# Shaping a minibinder for the VAPYRIN-LIKE MSP domain

The target is the MSP domain of Protein VAPYRIN-LIKE from Medicago truncatula.

Target sequence: RLVKTEFNEVNLNFQKNQKCSSSFKLTNLMHTMSVAVSLTTTNPTTFSINKPLSVIPPLSSSTYTLHLTNLNQPPLSEPADVITVRTSMLPTGKATTDDLRRLFNKPGPHVFRDAVITVILV

Starting binder sequence: MSEEDIKFAEEVLKKIKSEDVKEFIEFSMEFLKLIGEKGDDLRIELLEILQEYKEAKTEKEIKKANKKLDKLFKKIWDRYYKVLDEDDNQ

Predicted complex (target, then binder):
């Protein structure tokens, strides 16, 4: 596991016909390496994340915001929506958004570490 | 890696207290597995670094091994993409 979450869930306060958002933090557990991070959701037309591609420096944290679009009904909770946190160590330390896109979308095998954050509507 | 080398690595990993160092070593071993025989020299370097972790008695010695591991991973990363490019050209 390259990153730590304080919680494995993120709560959104759903209100009819209003946008809502909630924040969560990822902490890089590596002492000497930056970590490349890719965040995706099960329903990208309904949910978005402000920094879907990022780099977290060694022993640092980054804060992310999950947004729920304007809906007149809560999204269905089955199957539960999740945020997939895909990570890889990054020896260069710095990367542009295009570098990160190529890294995570590159065809063929690569070494990643995945974690899941569950989206809870309250 | 041979069965003996894997067993040695597992024994050293059990003795390493730092979870981030264990993850770094495991991550590097997975990359070396993807590289295969073209990474044999890098695999030997990793085994040497594992011996340094096993023998380390001070924080200074652990930090020295950490620095070597950091440099080795950069070599592993570069070798992986070199090998990948060669396969695409065949």
């Amino acid at each position: 596991r390259l990153v730590k979450t304080e919680f494995n869930e993120v709560n959104l306060n759903f209100q009819k016909n209003q946008k809502c958002s909630s924040s969560f933090k990822l902490t890089n557990l590596m002492h000497t390496m930056s970590v490349a991070v890719s965040l995706t959701t099960t329903n990208p037309t309904t949910f978005s994340i402000n920094k879907p591609l990022s780099v977290i420096p060694p022993l640092s944290s980054s804060t992310y915001t999950l947004h729920l679009t304007n809906l007149n009904q809560p999204p269905l909770s089955e199957p539960a929506d999740v945020i997939t946190v895909r990570t890889s160590m990054l020896p260069t330390g710095k990367a542009t958004t295009d570098d990160l896109r190529r890294l995570f979308n590159k065809p063929g095998p690569h070494v990643f570490r995945d974690a899941v954050i569950t989206v809870i509507l309250v | 890696m041979s069965e003996e080398d894997i067993k040695f690595a597992e024994e050293v990993l059990k003795k390493i207290k730092s979870e981030d160092v264990k993850e770094f070593i495991e991550f590097s071993m997975e990359f070396l597995k993807l590289i295969g025989e073209k990474g044999d020299d890098l695999r030997i370097e990793l085994l040497e670094i594992l011996q340094e972790y096993k023998e380390a008695k001070t924080e200074k010695e652990i930090k020295k091994a950490n620095k070597k591991l950091d440099k080795l991973f950069k070599k592993i990363w570069d070798r992986y993409y070199k090998v990948l490019d060669e396969d695409d050209n065949q």

Every structure here is computed, and every statement about binding is a prediction drawn from a modelled interface, not a measurement.

## Around the target's M30, H31 and M89

Problem 1. The starting binder is the first parent, the design to beat. How does D20F/F31Y/D70V/W77V compare?

Solution. This step is predicted to diminish binding greatly, so the parent stays. Binder F20 reaches target L29 but cannot keep the aspartate's hydrogen bond to target H31. Binder V77 still meets target P91, but lacks the tryptophan's reach to L103. Either loss may matter, though no replacement is tested alone.

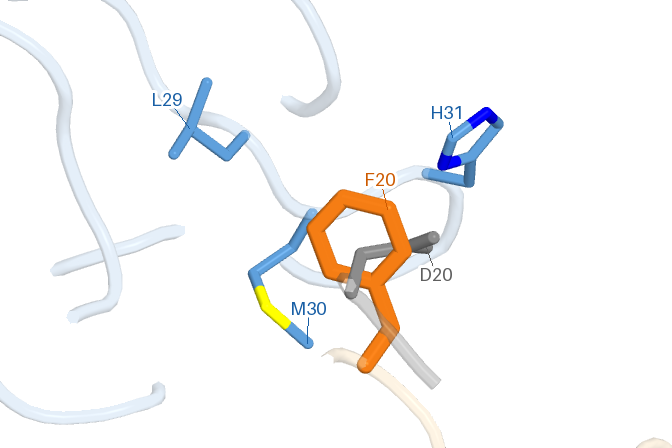
D20F beside target L29, M30 and H31, with the old side chain gray, the new one orange and target residues blue. Each close-up shows one of several predicted models, with close polar atoms joined by dashes; the text follows the consensus of the predictions, so the two can differ.

Problem 2. What does E23D/D70F/K74M/Y81D do?

Solution. Predicted binding is about the same, and the parent stays. The shorter binder D23 gives up a hydrogen bond to the target's R1 backbone and a salt bridge to R113. Meanwhile, binder D81 pairs with target K106, and binder D20 gains hydrogen bonds to target T32. These gains may offset the losses.

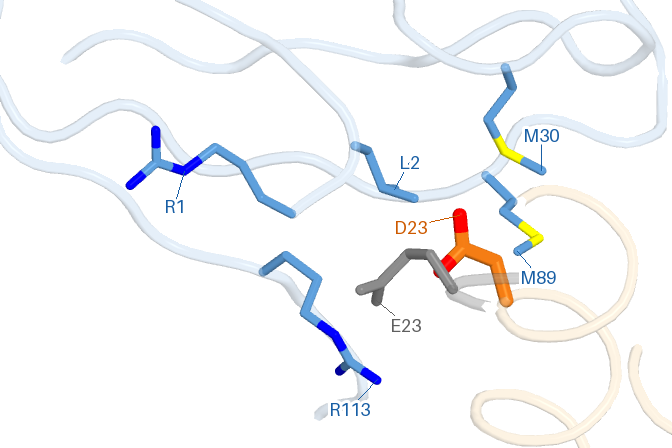
E23D with target R1, L2, M30, M89 and R113.

Problem 3. How does D20S/F24T/D88E fare?

Solution. It is predicted to boost binding greatly and becomes the parent. Binder S20 hydrogen-bonds to the backbone of target H31, while binder T24 keeps contact with target M89 but leaves M33. Binder E88 forms a salt bridge to target K106 that the shorter aspartate lacked. Smaller side chains may let helix 2 settle against the target's H31 loop, but the credit belongs to the set.

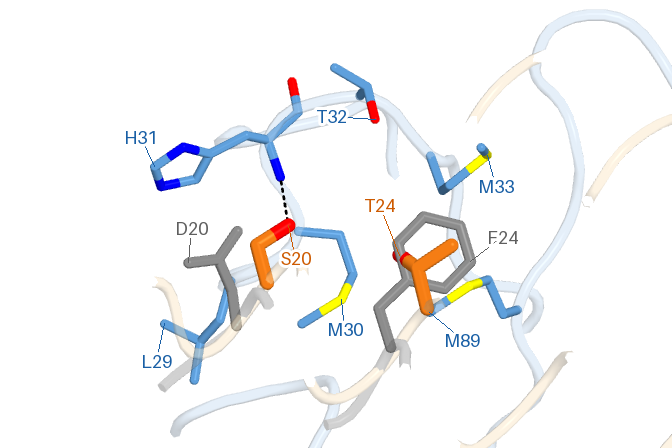
D20S and F24T with target L29, M30, H31, T32, M33 and M89.

Problem 4. What follows from F27S alone?

Solution. A slight boost in binding is predicted, and S27 is carried forward. The phenylalanine lay against target L2, S88, M89, V111 and R113; the serine instead hydrogen-bonds to R113. On helix 4, binder Y81 now meets target L103 and K106 and hydrogen-bonds to H110, which may help repay the lost packing.

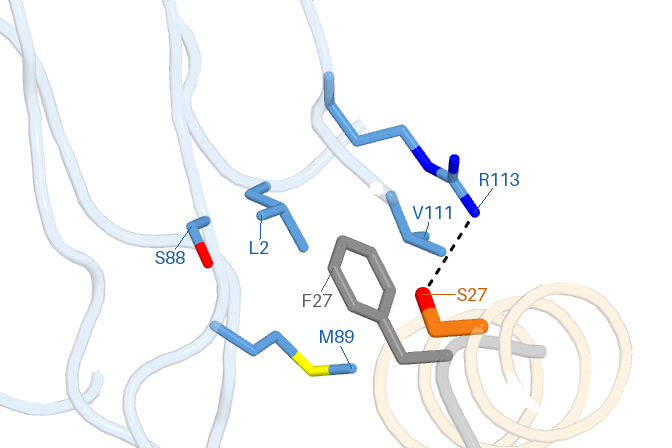
F27S with target L2, S88, M89, V111 and R113.

## Around the target's P91, K106 and R113

Problem 5. How does the parent respond to S20P/A65V/W77Y/L84F?

Solution. The combination is predicted to diminish binding and is dropped. Binder P20 has no hydroxyl and loses the hydrogen bond to target H31, while binder Y81 loses its bond to target H110. These are plausible causes. Binder Y77 retains target P91, binder F84 gains target P109, and binder V65 makes no lasting contact.

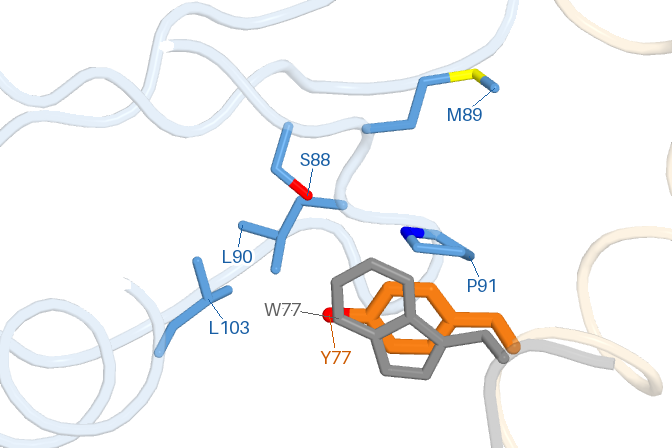
W77Y with target S88, M89, L90, P91 and L103.

Problem 6. What is the effect of E26Y/E30D/K74W?

Solution. Binding is predicted to diminish sharply, so the parent stays. In the parent, binder E30 lies against target V111 and pairs with R113, binder K74 rests on target P91, and binder E26 only grazes target R113. The variant cannot be placed reliably on the target, so its contacts explain nothing. A shortened acid or crowding by the new rings could be responsible.

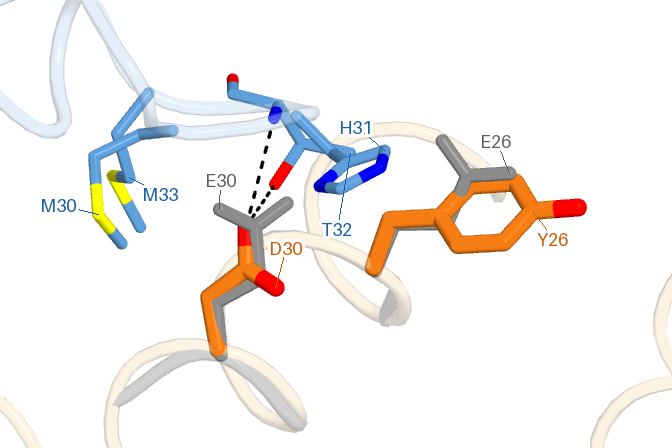
E30D and E26Y with target M30, H31, T32 and M33, the parent binder superimposed on the variant's pose.

Problem 7. Does E26R/F31Y/Y80H change anything?

Solution. Predicted binding holds roughly level, and the parent remains. Binder position 26 still only brushes target R113 after its charge is reversed. Binder Y31 sits on target V111 as phenylalanine did, and binder H80 preserves the hydrogen bond to the target's P109 backbone. The new rings appear to do much the same jobs as the old.

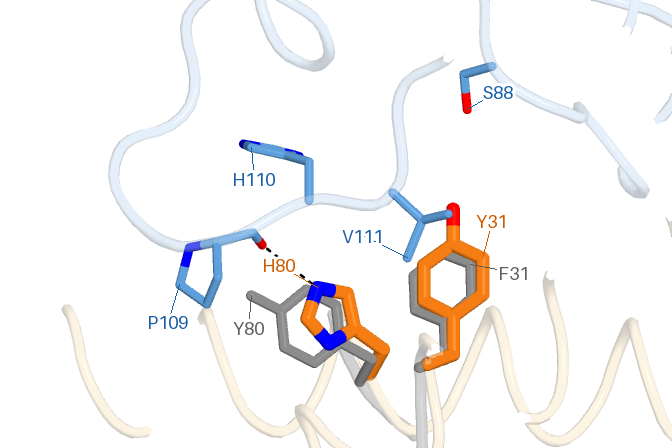
Y80H and F31Y with target S88, P109, H110 and V111.

Problem 8. What about the single replacement Y81E?

Solution. It is predicted to diminish binding and is not kept. The tyrosine touched target L103, K106 and H110 and hydrogen-bonded to H110. Glutamate offers only a salt bridge to target K106, while binder D85 and E88 lose theirs to that lysine. In this parent, the added acid seems to displace existing partners while sacrificing the ring's contacts.

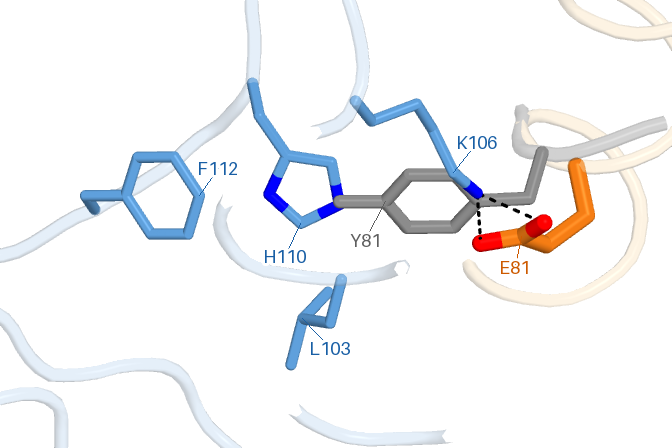
Y81E with target L103, K106, H110 and F112.

Problem 9. How does E26R/S27F/W77Y/Y81E compare with the parent?

Solution. Little change in binding is predicted, and the parent stays. Binder F27 regains its broad contact around target M89 and V111, and binder Y77 adds target L90. Binder R26 remains marginal, and E81 has no stable partner. The added packing may compensate for losing Y81, or that tyrosine may matter less when F27 is present.

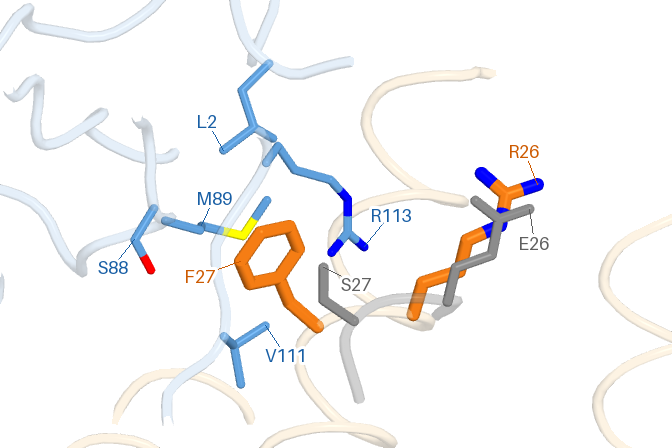
S27F and E26R with target L2, S88, M89, V111 and R113.

Problem 10. What comes of S27F/F31Y/W77Y?

Solution. This step leaves predicted binding about even and is not adopted. Binder F27 again trades the serine's hydrogen bond for broad packing, binder Y31 keeps target V111, and binder Y77 spans target L90 and P91. Binder Y81, however, slips off target K106. Covering more surface evidently need not improve the prediction.

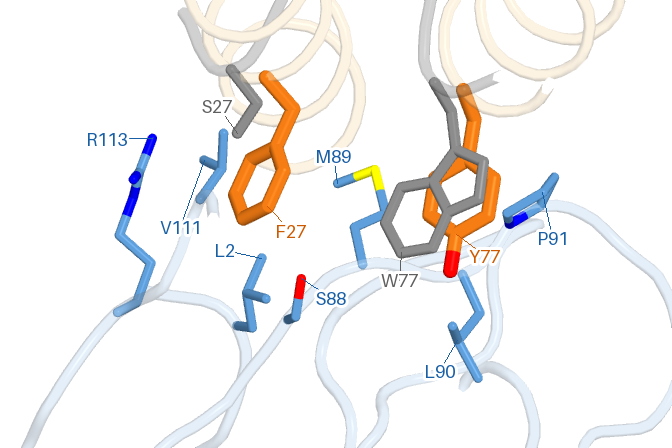
S27F and W77Y with target L2, S88, M89, L90, P91, V111 and R113.

## The target's P109 loop and methionine patch

Problem 11. What does L34M do by itself?

Solution. Binding is predicted to stay much the same, so L34 remains. Methionine keeps the leucine's contact with target P109 and extends to H110. One nonpolar side chain seems to serve about as well as the other beside this loop.

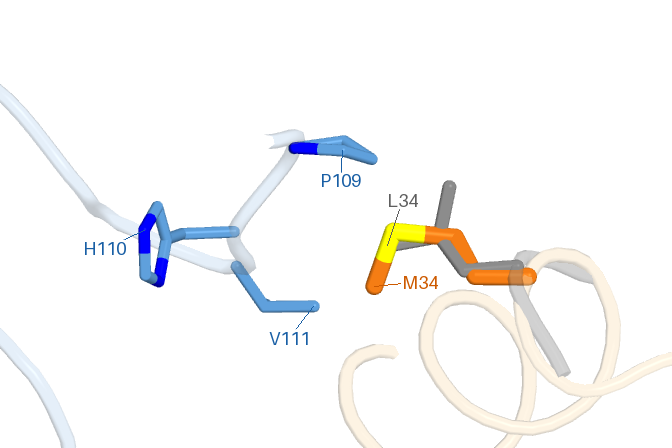
L34M with target P109, H110 and V111.

Problem 12. How does T24H/E26D/L34Y perform?

Solution. No appreciable shift in binding is predicted, and the parent stands. Binder H24 lies against target M33 and M89, where threonine only skimmed M30 and M89. Binder Y34 leaves target P109 to hydrogen-bond with K106, and binder D26 stays peripheral. Binder S27 loses its hydrogen bond to target R113, perhaps cancelling the gains.

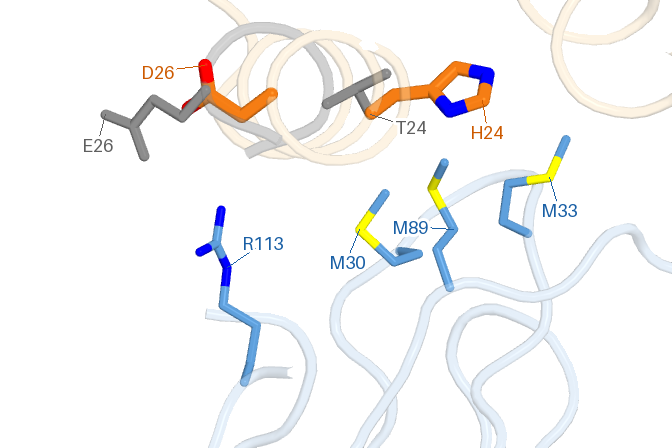
T24H and E26D with target M30, M33, M89 and R113.

Problem 13. What happens with T24I/L34A/Y80F/L84F?

Solution. Predicted binding is essentially unchanged, and the parent is retained. Binder I24 nestles among target M30, M33 and M89, a natural setting for a nonpolar side chain, while the short binder A34 loses contact. Binder F80 lacks the hydroxyl that bonded to the target's P109 backbone, but both it and F84 rest on that proline. Nonpolar contact may be standing in for polar bonds.

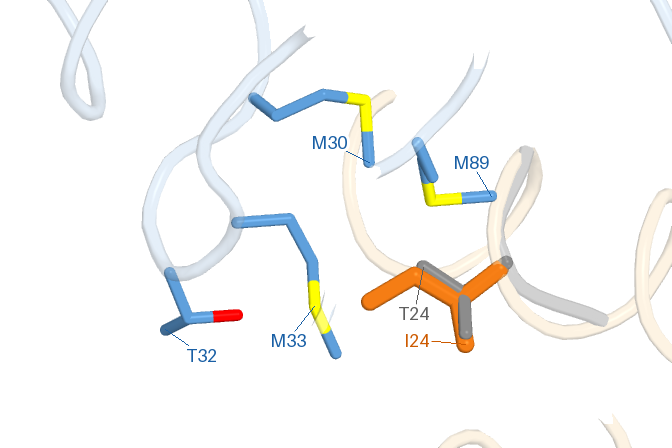
T24I with target M30, T32, M33 and M89.

Problem 14. Where does S27F/F31Y/Y80H/D87E lead?

Solution. The set is predicted to boost binding slightly and becomes the parent. Binder F27 covers target S88, M89 and V111, and binder Y31 now reaches target P109 as well as V111. Binder H80 keeps the bond to the target's P109 backbone and adds one to H110, while binder E87 only grazes the loop. A closer fit there may explain the gain. The first three replacements each appeared in neutral steps, so the benefit may depend on the combination.

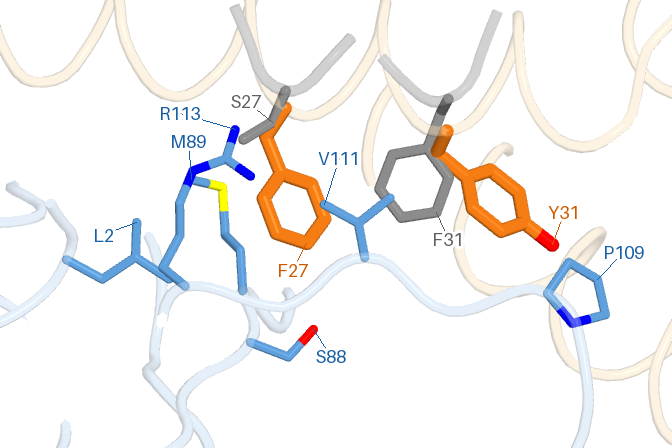
S27F and F31Y with target L2, S88, M89, P109, V111 and R113.

## Across the target's R1, H110 and M89

Problem 15. What is the result of E23M/F73M/E87M/E88Y?

Solution. These replacements are predicted to diminish binding greatly, and none is kept. The uncharged binder M23 loses the bonds to target R1 and R113, and binder M73 loses target L90. Binder Y88 exchanges a salt bridge with target R102 for contacts with K106 and P107, while binder M87 touches target G108. Step 2 lost the same bonds at position 23 with little net effect, so E23M cannot simply take the blame.

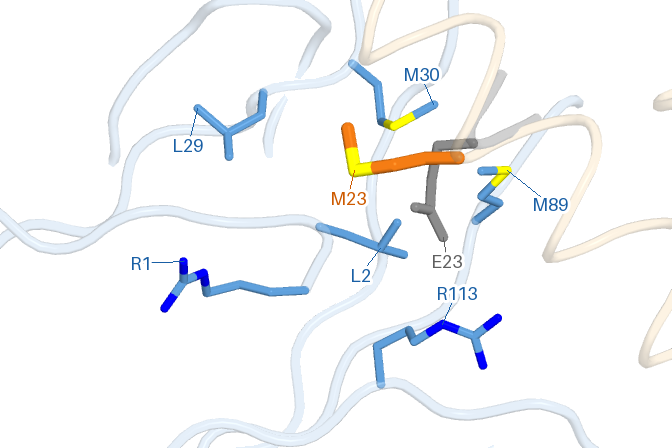
E23M with target R1, L2, L29, M30, M89 and R113.

Problem 16. How does E3L/T58D/H80Y turn out?

Solution. Diminished binding is predicted, and the parent stays. Binder positions 3 and 58 have no lasting target contact before or after. Binder Y80 keeps the bond to target P109 but loses the one to H110, and binder Y31 and I35 both leave target P109. H80Y is thus the likeliest cause, although the other replacements could act indirectly.

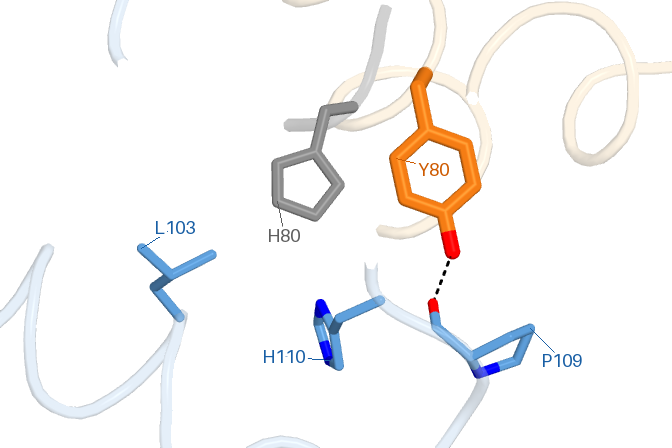
H80Y with target L103, P109 and H110.

Problem 17. What does F27I/Y31L/F73V/L84E bring?

Solution. The step is predicted to diminish binding and is set aside. Binder F73 spanned target M33, M89, L90 and P91, whereas valine reaches only M89. Binder L31 loses target P109, binder I27 swaps target S88 for L2, and binder E84 moves from target G108 and H110 to K106. Thinner packing is a reasonable explanation, though no single replacement is isolated.

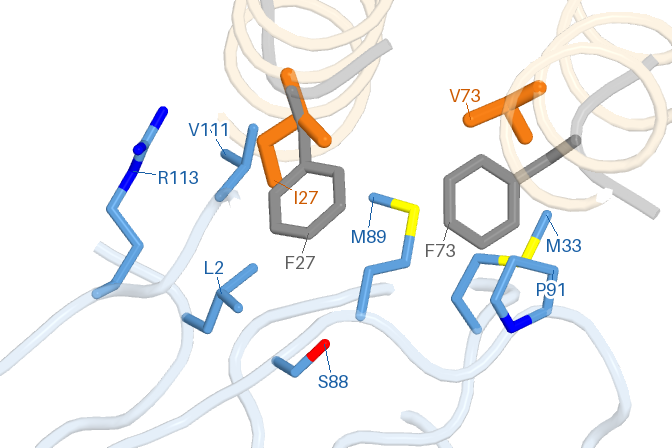
F27I and F73V with target L2, M33, S88, M89, P91, V111 and R113.

## The whole interface

The best design is the parent from step 14, which is predicted to bind far better than the start. It carries D20S/F24T/F31Y/Y80H/D87E/D88E, with position 27 back at phenylalanine.

Final binder sequence: MSEEDIKFAEEVLKKIKSESVKETIEFSMEYLKLIGEKGDDLRIELLEILQEYKEAKTEKEIKKANKKLDKLFKKIWDRHYKVLDEEENQ

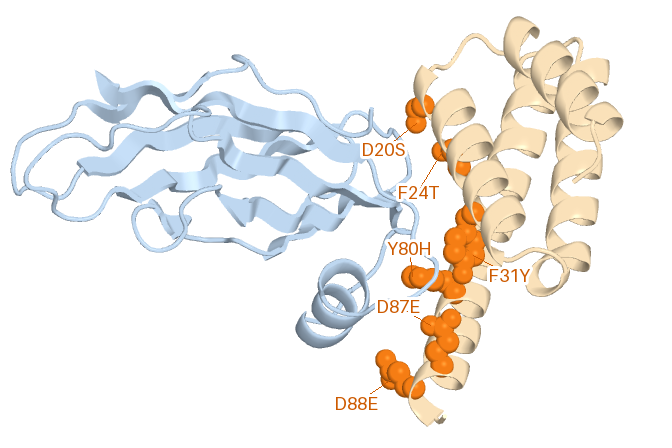
The final complex, with the target pale blue, the binder pale orange and side chains that differ from the start as orange spheres.

The predictions favor an aromatic center, with binder F73 and W77 over the target's nonpolar stretch from M89 to P91. Tyrosine at 77 is tolerated in some combinations. Binder position 27 accepts either a phenylalanine that packs or a serine that hydrogen-bonds, and positions 24 and 34 also allow variety.

Around that center, they favor well-placed polar groups: a small binder S20 at the target's H31 backbone, and glutamates at binder 23 and 30 facing target R113. Binder Y31 and H80 suit the target's loop at P109 and H110, and acids at binder 85 and 88 pair with target R102 or K106.

The predictions argue against replacing binder Y81 with an acid when its ring is engaged. More tentatively, since these replacements came in groups, they disfavor phenylalanine or proline at binder 20, removing the ring at 73 or 77, and shortening E30 while adding bulk at 26 and 74.